The target is an acylphosphatase from a Planctomycetaceae bacterium. Its binding site spans helices rich in arginine and aromatic residues, a glycine-containing loop and nearby strands.

Target sequence: MRSIPSMCEPELNSLAREVSYFGHVQGVGFRWTTSRIARRHDVVGNVRNEPDGTVTLRVQGPSAVVQAFLDEIASTMSGYITRVETKGIAFQDDLAGFRIIR

Starting design, a 76-residue minibinder: QEDDLFDEDFEDDEDLEYIAYNGADRFARRLSRGRARRIIRRALRKLERYRRKFKEAGMSTRFIDDIIRDIRRYLQ

Predicted structure:
Amino acid sequence: MRSIPSMCEPELNSLAREVSYFGHVQGVGFRWTTSRIARRHDVVGNVRNEPDGTVTLRVQGPSAVVQAFLDEIASTMSGYITRVETKGIAFQDDLAGFRIIR
Amino acid sequence: QEDDLFDEDFEDDEDLEYIAYNGADRFARRLSRGRARRIIRRALRKLERYRRKFKEAGMSTRFIDDIIRDIRRYLQ
Repeated sequence: MRSIPSMCEPELNSLAREVSYFGHVQGVGFRWTTSRIARRHDVVGNVRNEPDGTVTLRVQGPSAVVQAFLDEIASTMSGYITRVETKGIAFQDDLAGFRIIR
Repeated sequence: QEDDLFDEDFEDDEDLEYIAYNGADRFARRLSRGRARRIIRRALRKLERYRRKFKEAGMSTRFIDDIIRDIRRYLQ
């Protein structure tokens, strides 16, 4: 009997997430760092500062890619982040690239 | 209260982003040598301030160090 991993071929499972970062997350290059990390993970979306001092990230792509991207942000920016909130959002077909927005 | 406008100046710098992602050599191919070096030196100064903020927060600077090393190698 042949033992096979759970997947014989890659399967694209796309998701979209909105992530809110709390802490000392504005004025420290958070958005730029996030944008740079996004370029290495081939995700689309945007990141912005909120008036309440938080940073909001919207990101979509293959599930495994999005998770790796979010893990790298958490690892890279851990010293600034005190709390993270994540929710699912509607997938947007017309997004291209990853952008910092105001 | 510390008022640091670092984010705004940093985030609107398309040349810095290109250099950080593609490297100083590739960036410089599109410009005269003098202009390229001037822009790249400005990018380096911004990255050194960014690196300092990470160090003050107790965070790893490794990914920043790689970019700075590439730039310094180009400028030497």

At the outset, binder Phe10, Ala20 and Tyr50 gather around target Trp32. Binder Glu11, Asp12 and Glu17 pair with target Arg31, Arg102 and Arg39, respectively. Binder Phe63 and Ile67 lie against target Arg36, while binder Ala57 and Met59 meet target Tyr80.

All structures and outcomes here are computed predictions, not laboratory measurements. Each design adds mutations to the incumbent, the best design so far, and is judged against it.

## Design 1

Do E17L, Y21E and Y50W leave the target bound more firmly than the starting design does? No, less firmly, by prediction, so the starting design remains the incumbent.

Leucine cannot keep binder Glu17's salt bridge to target Arg39, and Y21E removes a ring that rests on the same arginine. Y50W replaces the residue that hydrogen-bonds to target Thr33. The variant has no reliable modelled pose, and the blame cannot be divided.

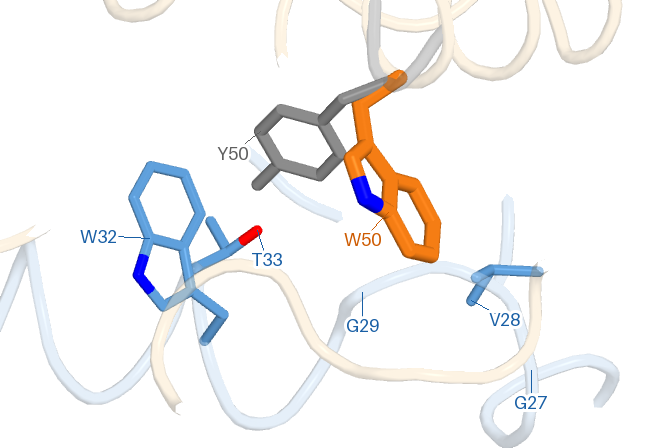
Y50W laid onto the earlier pose, with the old side chain gray, the new one orange, and target residues including Gly29, Trp32 and Thr33 blue. Here and below, any dashes link polar atoms that lie close in one sampled model; a bond that most other predictions lack is treated as absent in the text.

## Design 2

Do F10A, E17L and F63E do anything to binding at all? Yes, they strengthen predicted binding, and this design becomes the incumbent.

The binder shifts. Its Phe10 contact with target Trp32 disappears, while its Leu17 trades the salt bridge to target Arg39 for packing against target Trp32, Ser35 and Ile100. Binder Glu63 pairs with target Arg36 and Arg40, where phenylalanine lay against Thr33, Arg36 and Thr76. Leucine on a largely nonpolar patch and an acid among arginines both make chemical sense, though no mutation is isolated.

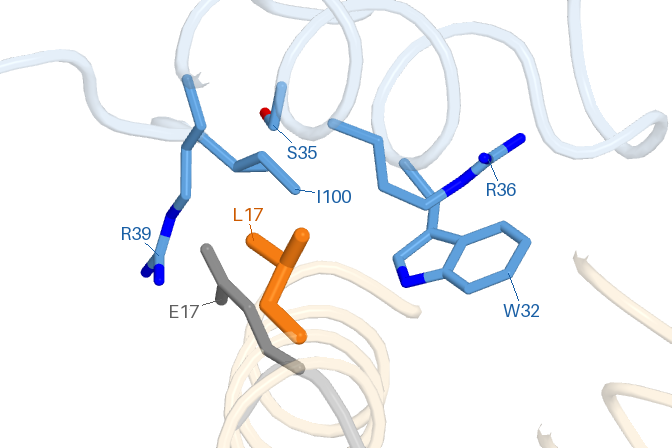
E17L with target Trp32, Ser35, Arg39 and Ile100.

## Design 3

Does Y50W alone improve recognition of the target? No, predicted recognition worsens, and the incumbent stays.

Tryptophan covers target Val28, Gly29 and Trp32, just as tyrosine does. Elsewhere, binder Phe54 reaches target Tyr80, but binder Asp7 loses its salt bridge to target Arg31. The cost of the larger ring may therefore be indirect.

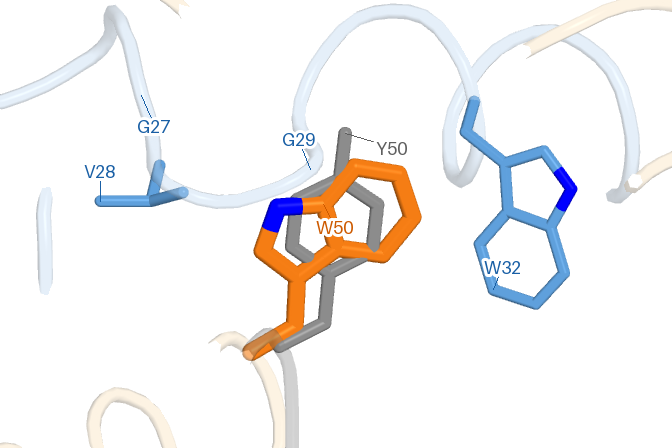
Y50W with target Val28, Gly29 and Trp32.

## Design 4

Does the variant with M59H and I67V hold the target more tightly? Seemingly not; its predicted grip loosens greatly, and both mutations are dropped.

In the incumbent, binder Met59 nestles against target Met77 and Tyr80, and binder Ile67 touches target Trp32. Histidine is more polar and less pliable than methionine, and valine is shorter than isoleucine. Either could spoil nonpolar packing, but the variant cannot be placed with confidence.

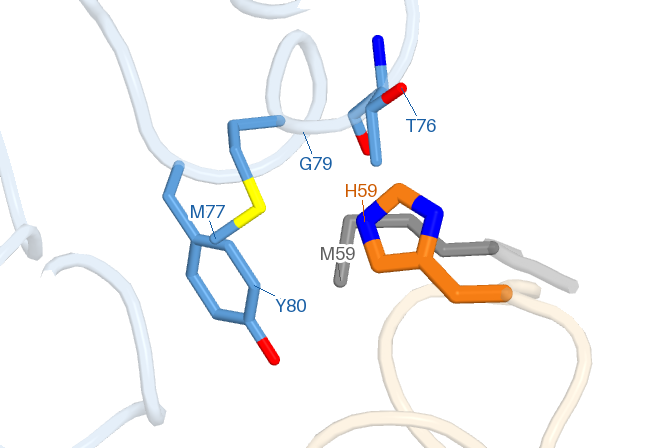
M59H with target Met77, Gly79 and Tyr80.

## Design 5

Could Y50W, K53R and A57K boost affinity for the target? No, they are predicted to reduce it, so the incumbent stands.

Binder Trp50 and Lys57 keep their predecessors' partners. Binder Lys53, however, lies against target Val28 and Tyr80 and hydrogen-bonds to the latter through its backbone, whereas arginine only grazes them. Binder Asp7 also loses its salt bridge to target Arg31, and binder Tyr21 its hydrogen bond to the backbone of target Arg36.

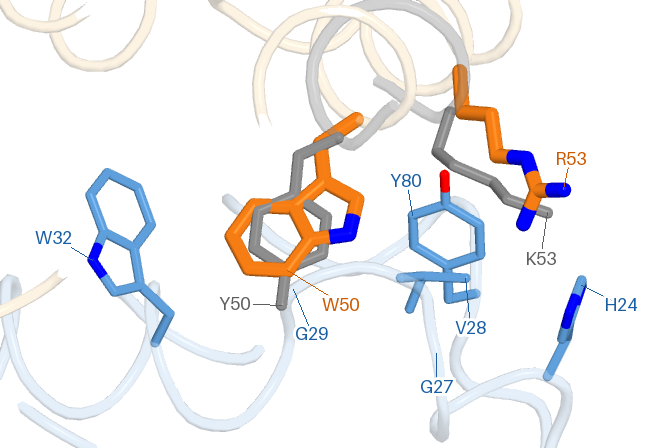
Y50W and K53R with target Gly27, Val28, Trp32 and Tyr80.

## Design 6

What consequence do Y50W and A57K have for binding? Essentially none; predicted binding is about unchanged, and the incumbent is retained.

Binder Trp50 still covers target Val28, Gly29 and Trp32, and binder Lys57, like alanine, meets target Gly79 and Tyr80. The binder's Tyr21 hydrogen bond is lost again, but its Asp7 salt bridge survives. Comparison with designs 3 and 5 suggests that A57K offsets the cost of Y50W and that K53R hurts in this setting.

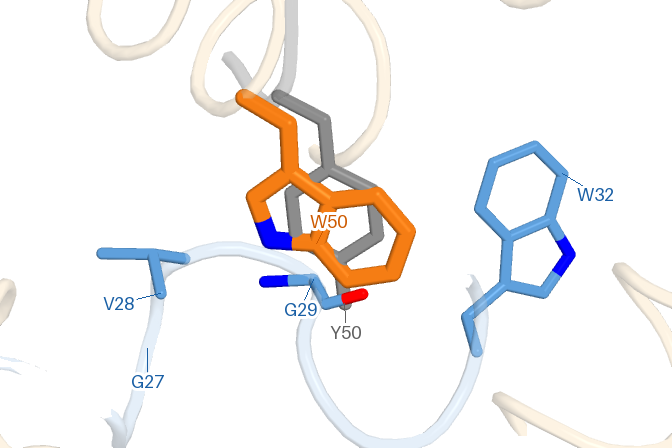
Y50W beside target Gly27, Val28, Gly29 and Trp32.

## Design 7

Is the target bound more firmly with Y21W, Y50M and F54Y? No, far less firmly in the prediction, and none is kept.

Y50M takes an aromatic ring away from target Val28, Gly29 and Trp32. Y21W adds bulk beside target Arg36 and Arg39, and F54Y adds a hydroxyl to a ring that only brushes the target. Losing the ring at binder position 50 is a plausible cause, but no dependable pose confirms it.

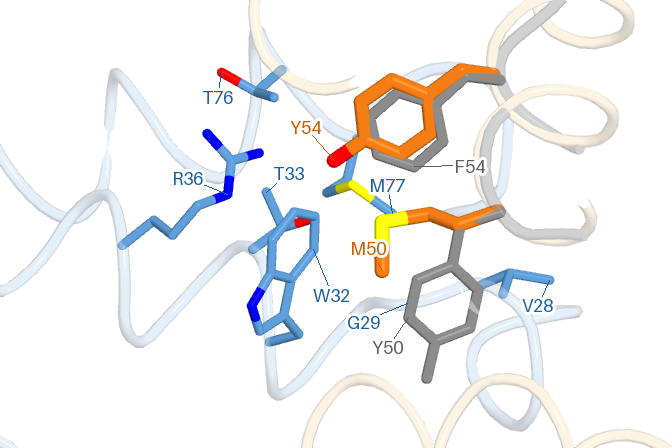
F54Y and Y50M laid onto the earlier pose, with target Val28, Trp32, Thr33 and Met77.

## Design 8

Do D7W, Y21M and Y50Q affect binding at all? Yes, they sharply weaken predicted binding, leaving the incumbent in place.

D7W removes the charge that pairs with target Arg31. The other mutations strip aromatic rings from beside target Arg36 and Trp32, and polar glutamine seems a poor cover for the latter. With no trustworthy pose, these remain possible causes only.

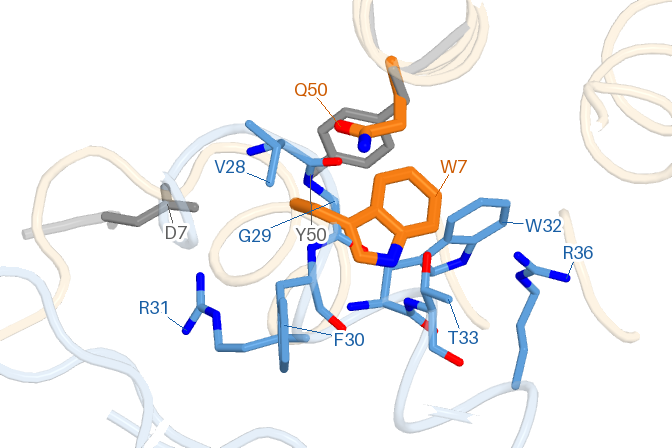
D7W and Y50Q laid onto the earlier pose, with target Gly29, Arg31 and Trp32.

## Design 9

Do Y21E and F54W confer improved recognition? No; predicted recognition is about the same, and the incumbent stays.

Where binder Phe54 makes only glancing contact, tryptophan, whose ring carries an NH donor, hydrogen-bonds to the backbone of target Val28 and leans on target Tyr80. Binder Glu21 gives up tyrosine's contacts with target Arg36 for a salt bridge to target Arg39. Binder Glu63 loses its pairing with target Arg40, so gains and losses may cancel.

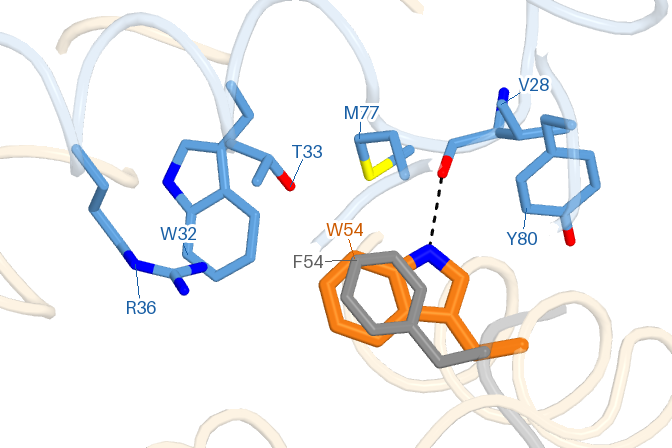
F54W with target Val28, Trp32, Met77 and Tyr80.

## Design 10

Does the Y50I variant hold on more tightly? Seemingly not; its modelled grip loosens, and the mutation is discarded.

Isoleucine keeps target Gly29 and Trp32 but loses Val28, and the binder shifts. Binder Glu11 finds the backbone of target Phe30 and Arg31, while binder Asp7 loses its salt bridge and binder Leu17 leaves target Ser35. A short, branched side chain apparently cannot span this surface as a flat ring does.

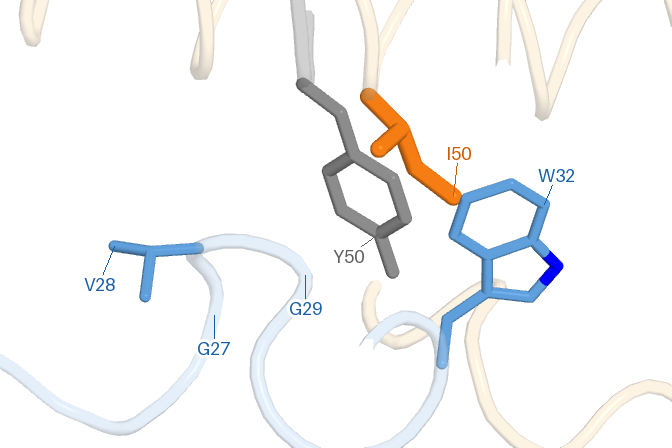
Y50I with target Val28, Gly29 and Trp32.

## Design 11

Could M59L and E63F raise affinity? No, predicted affinity falls steeply, and the incumbent stands.

Restoring phenylalanine at binder position 63 rules out the salt bridges to target Arg36 and Arg40. M59L puts a branched side chain where flexible methionine fits against target Met77 and Tyr80. No convincing pose emerges, and either mutation could be responsible.

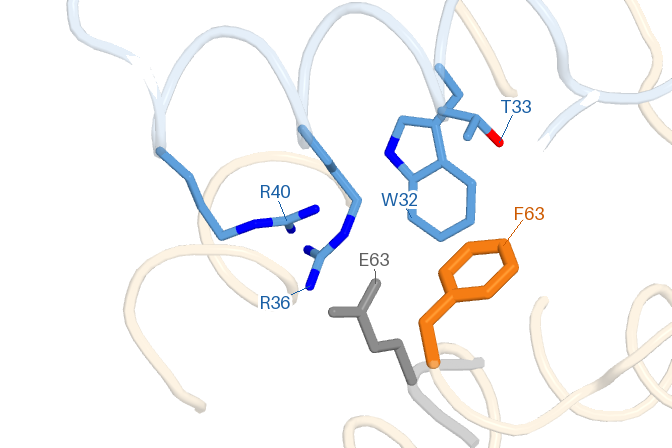
E63F with target Trp32, Arg36 and Arg40.

## Design 12

What do D4G, E56D and E63D do to binding? Predicted binding becomes much weaker, so none carries forward.

Binder Asp4 and Glu56 only skim the target, whereas binder Glu63 pairs with target Arg36 and Arg40. Aspartate keeps the charge but has less reach, and it favors helices less than glutamate does. That makes E63D a suspect, although it is not isolated and the variant's placement is uncertain.

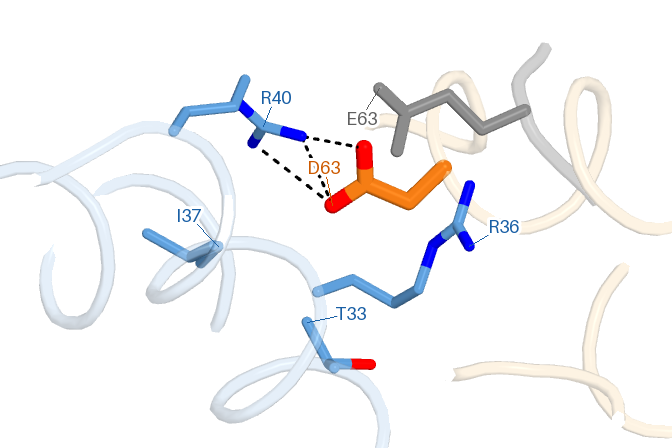
E63D with target Thr33, Arg36 and Arg40.

## Design 13

Do Y50W and F54W leave the target bound more firmly than the incumbent does? Yes, more firmly, by prediction, and this design takes over.

Binder Trp50 keeps tyrosine's partners, while binder Trp54 replaces a marginal contact with a hydrogen bond to the backbone of target Val28 and packing against target Tyr80. Binder Lys53 leaves target Val28 and bonds to the backbone of target Gly27. Binder Tyr21 loses its hydrogen bond, and binder Leu47 parts from target Trp32.

Since Y50W alone fares worse, F54W makes the difference here. Its neutral showing alongside Y21E suggests that its value depends on the other residues present.

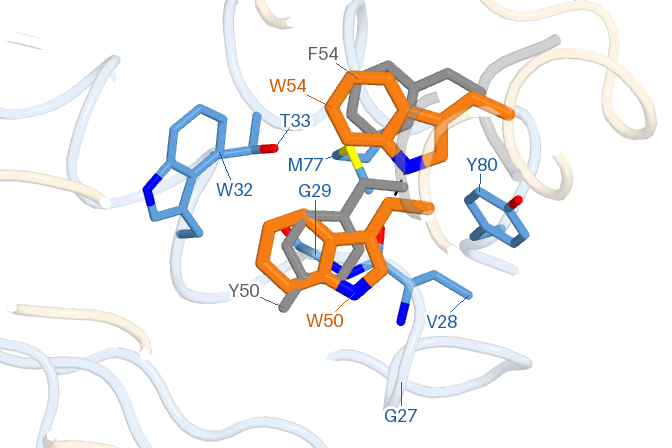
Y50W and F54W with target Gly27, Val28, Trp32 and Tyr80.

## Design 14

Do Y21E, L47A and A57K change binding at all? Yes, they strengthen it in the prediction, giving a new incumbent.

Binder Tyr21 rests on target Arg36 and Arg39; glutamate keeps only Arg39 but complements its charge. Binder Lys57 retains alanine's contact with target Tyr80 and adds a hydrogen bond to the backbone of target Gly79. Binder position 47 has no lasting contact before or after, while binder Trp54 gains target Trp32. The new polar contacts plausibly help, but the credit belongs to the set.

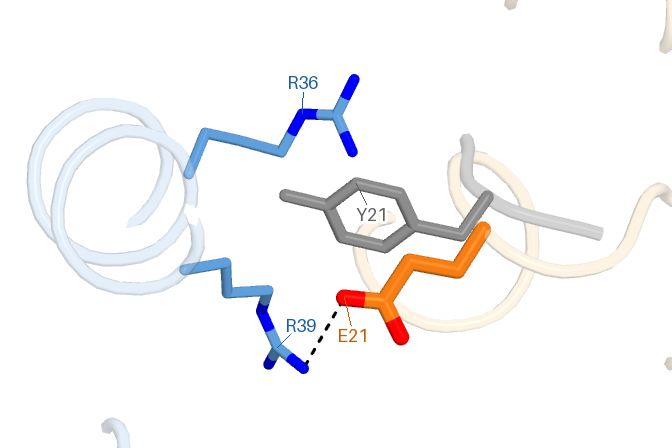
Y21E with target Arg36 and Arg39.

## Design 15

Does A43L confer improved recognition of the target? Yes, predicted recognition improves, and the mutation joins the incumbent.

Neither alanine nor leucine at this position in the binder's third helix touches the target consistently, and elsewhere some packing against target Ile100 and Arg39 is lost. The contacts do not explain the gain. Better packing within the binder is one possibility.

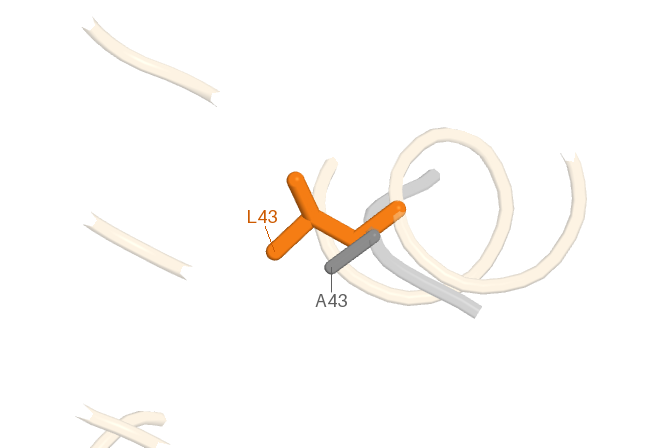
A43L, with no target residue close enough to be drawn.

## Design 16

Does the K53R variant grip the target more tightly? Seemingly not; its predicted grip stays similar, so lysine remains.

Both residues hydrogen-bond to the backbone of target Gly27 and use their own backbone to bond to target Tyr80. Binder Glu21 also regains packing against target Arg39. Unlike in design 5, arginine reproduces lysine's contacts, which probably explains why it is tolerated here.

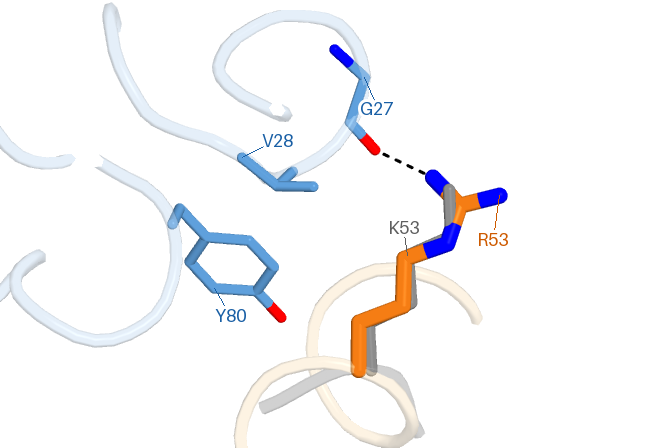
K53R with target Gly27, Val28 and Tyr80.

## Design 17

Could L16A, A20L and E63D boost affinity? No, they are predicted to reduce it severely, and the incumbent stays.

Binder Ala16 settles against target Trp32, which leucine hardly reaches, and binder Leu20 adds that tryptophan to alanine's contact with target Arg36. Binder Asp63, however, keeps only the salt bridge to target Arg36, losing Arg40 and Trp32. As in design 12, the shorter acid may lack reach, though the other mutations could also disturb the fit.

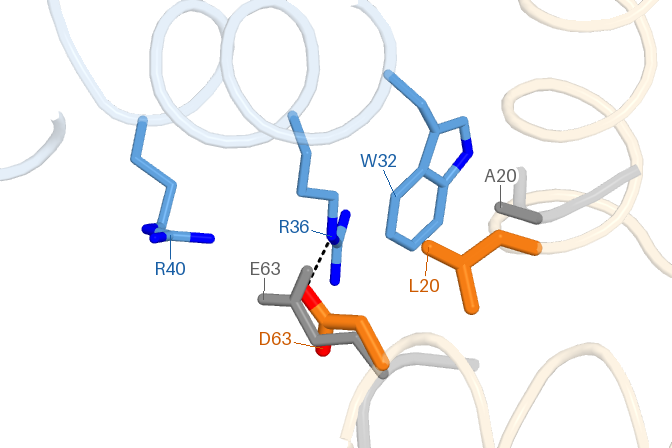
E63D and A20L with target Trp32, Arg36 and Arg40.

## Design 18

What consequence do L17Y, K57F and M59W have for binding? Computed binding becomes far weaker, and all are dropped.

Binder Leu17 fits among target Trp32, Ser35, Arg36 and Ile100, and binder Met59 against target Met77 and Tyr80. Large rings may crowd either spot. Phenylalanine also lacks a side-chain donor to replace binder Lys57's bond to target Gly79. Without a credible pose, the causes cannot be separated.

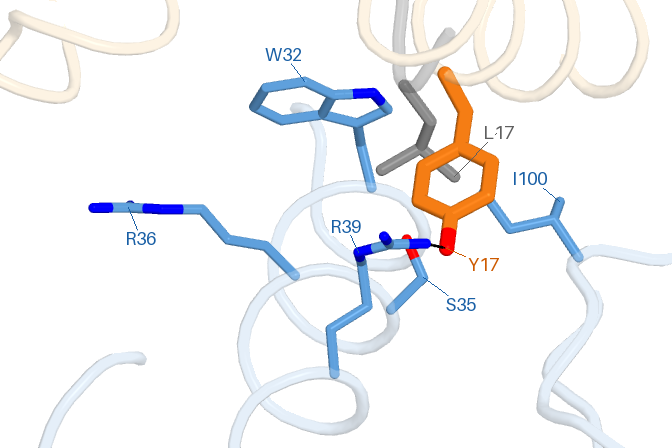
L17Y with target Trp32, Ser35, Arg36 and Ile100.

## Design 19

Is the target held more firmly with E2D and E14S? Yes, more firmly, according to the prediction, and both are kept.

Binder position 2 makes no stable contact with either acid. Binder Ser14 only brushes target Ile100, giving up glutamate's packing and hydrogen bond there. Meanwhile, packing returns between binder Glu21 and target Arg39, and between binder Trp54 and target Tyr80. The binder may settle better overall, but the mutated residues' own contacts do not explain the result.

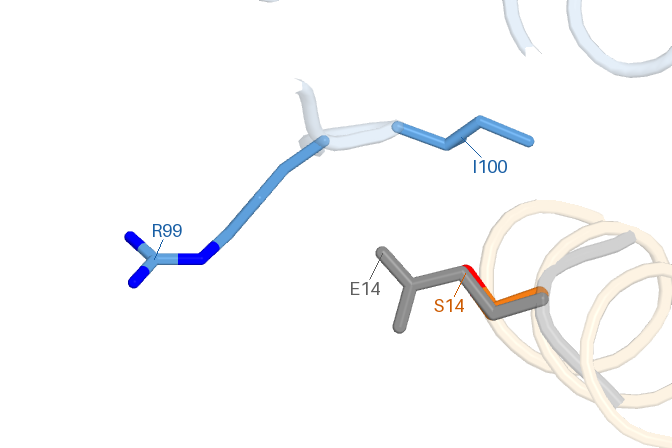
E14S with target Arg99 and Ile100.

## The best design and its interface

Design 19 is the best overall and is predicted to bind far better than the start. It carries E2D, F10A, E14S, E17L, Y21E, A43L, L47A, Y50W, F54W, A57K and F63E.

Final sequence: QDDDLFDEDAEDDSDLLYIAENGADRFARRLSRGRARRIIRRLLRKAERWRRKWKEKGMSTREIDDIIRDIRRYLQ

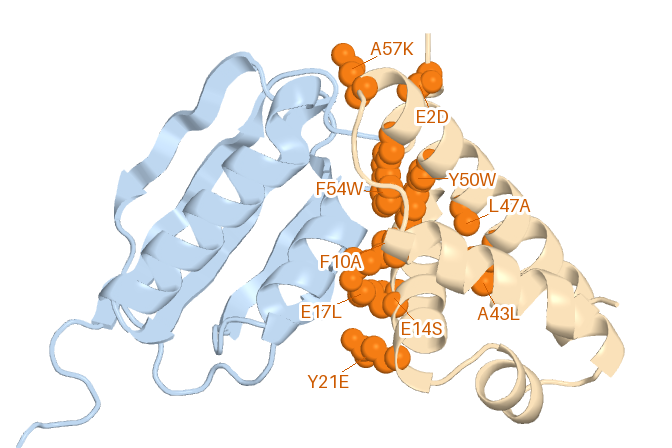
The whole final complex, with the target pale blue, the binder pale orange and side chains that differ from the start as orange spheres.

The predictions favor a nonpolar collar around target Trp32, formed by binder Leu17, Trp50, Trp54 and Ile67. Binder position 50 suits an aromatic ring, with tryptophan paying off only alongside Trp54, which also bonds to the backbone of target Val28. Nearby, flexible binder Met59 covers target Met77 and Tyr80, while binder Lys53 and Lys57 offer long hydrogen-bond donors to the backbones of target Gly27 and Gly79.

Around that core, the predictions favor acids facing arginines: binder Asp13 at target Arg31, binder Glu21 at target Arg39, and binder Glu63 reaching both target Arg36 and Arg40.

They disfavor a nonaromatic residue at binder position 50. On the less certain evidence of combined mutations, they also argue against shortening or neutralizing binder Glu63, replacing binder Met59, or putting a bulky ring in place of binder Leu17.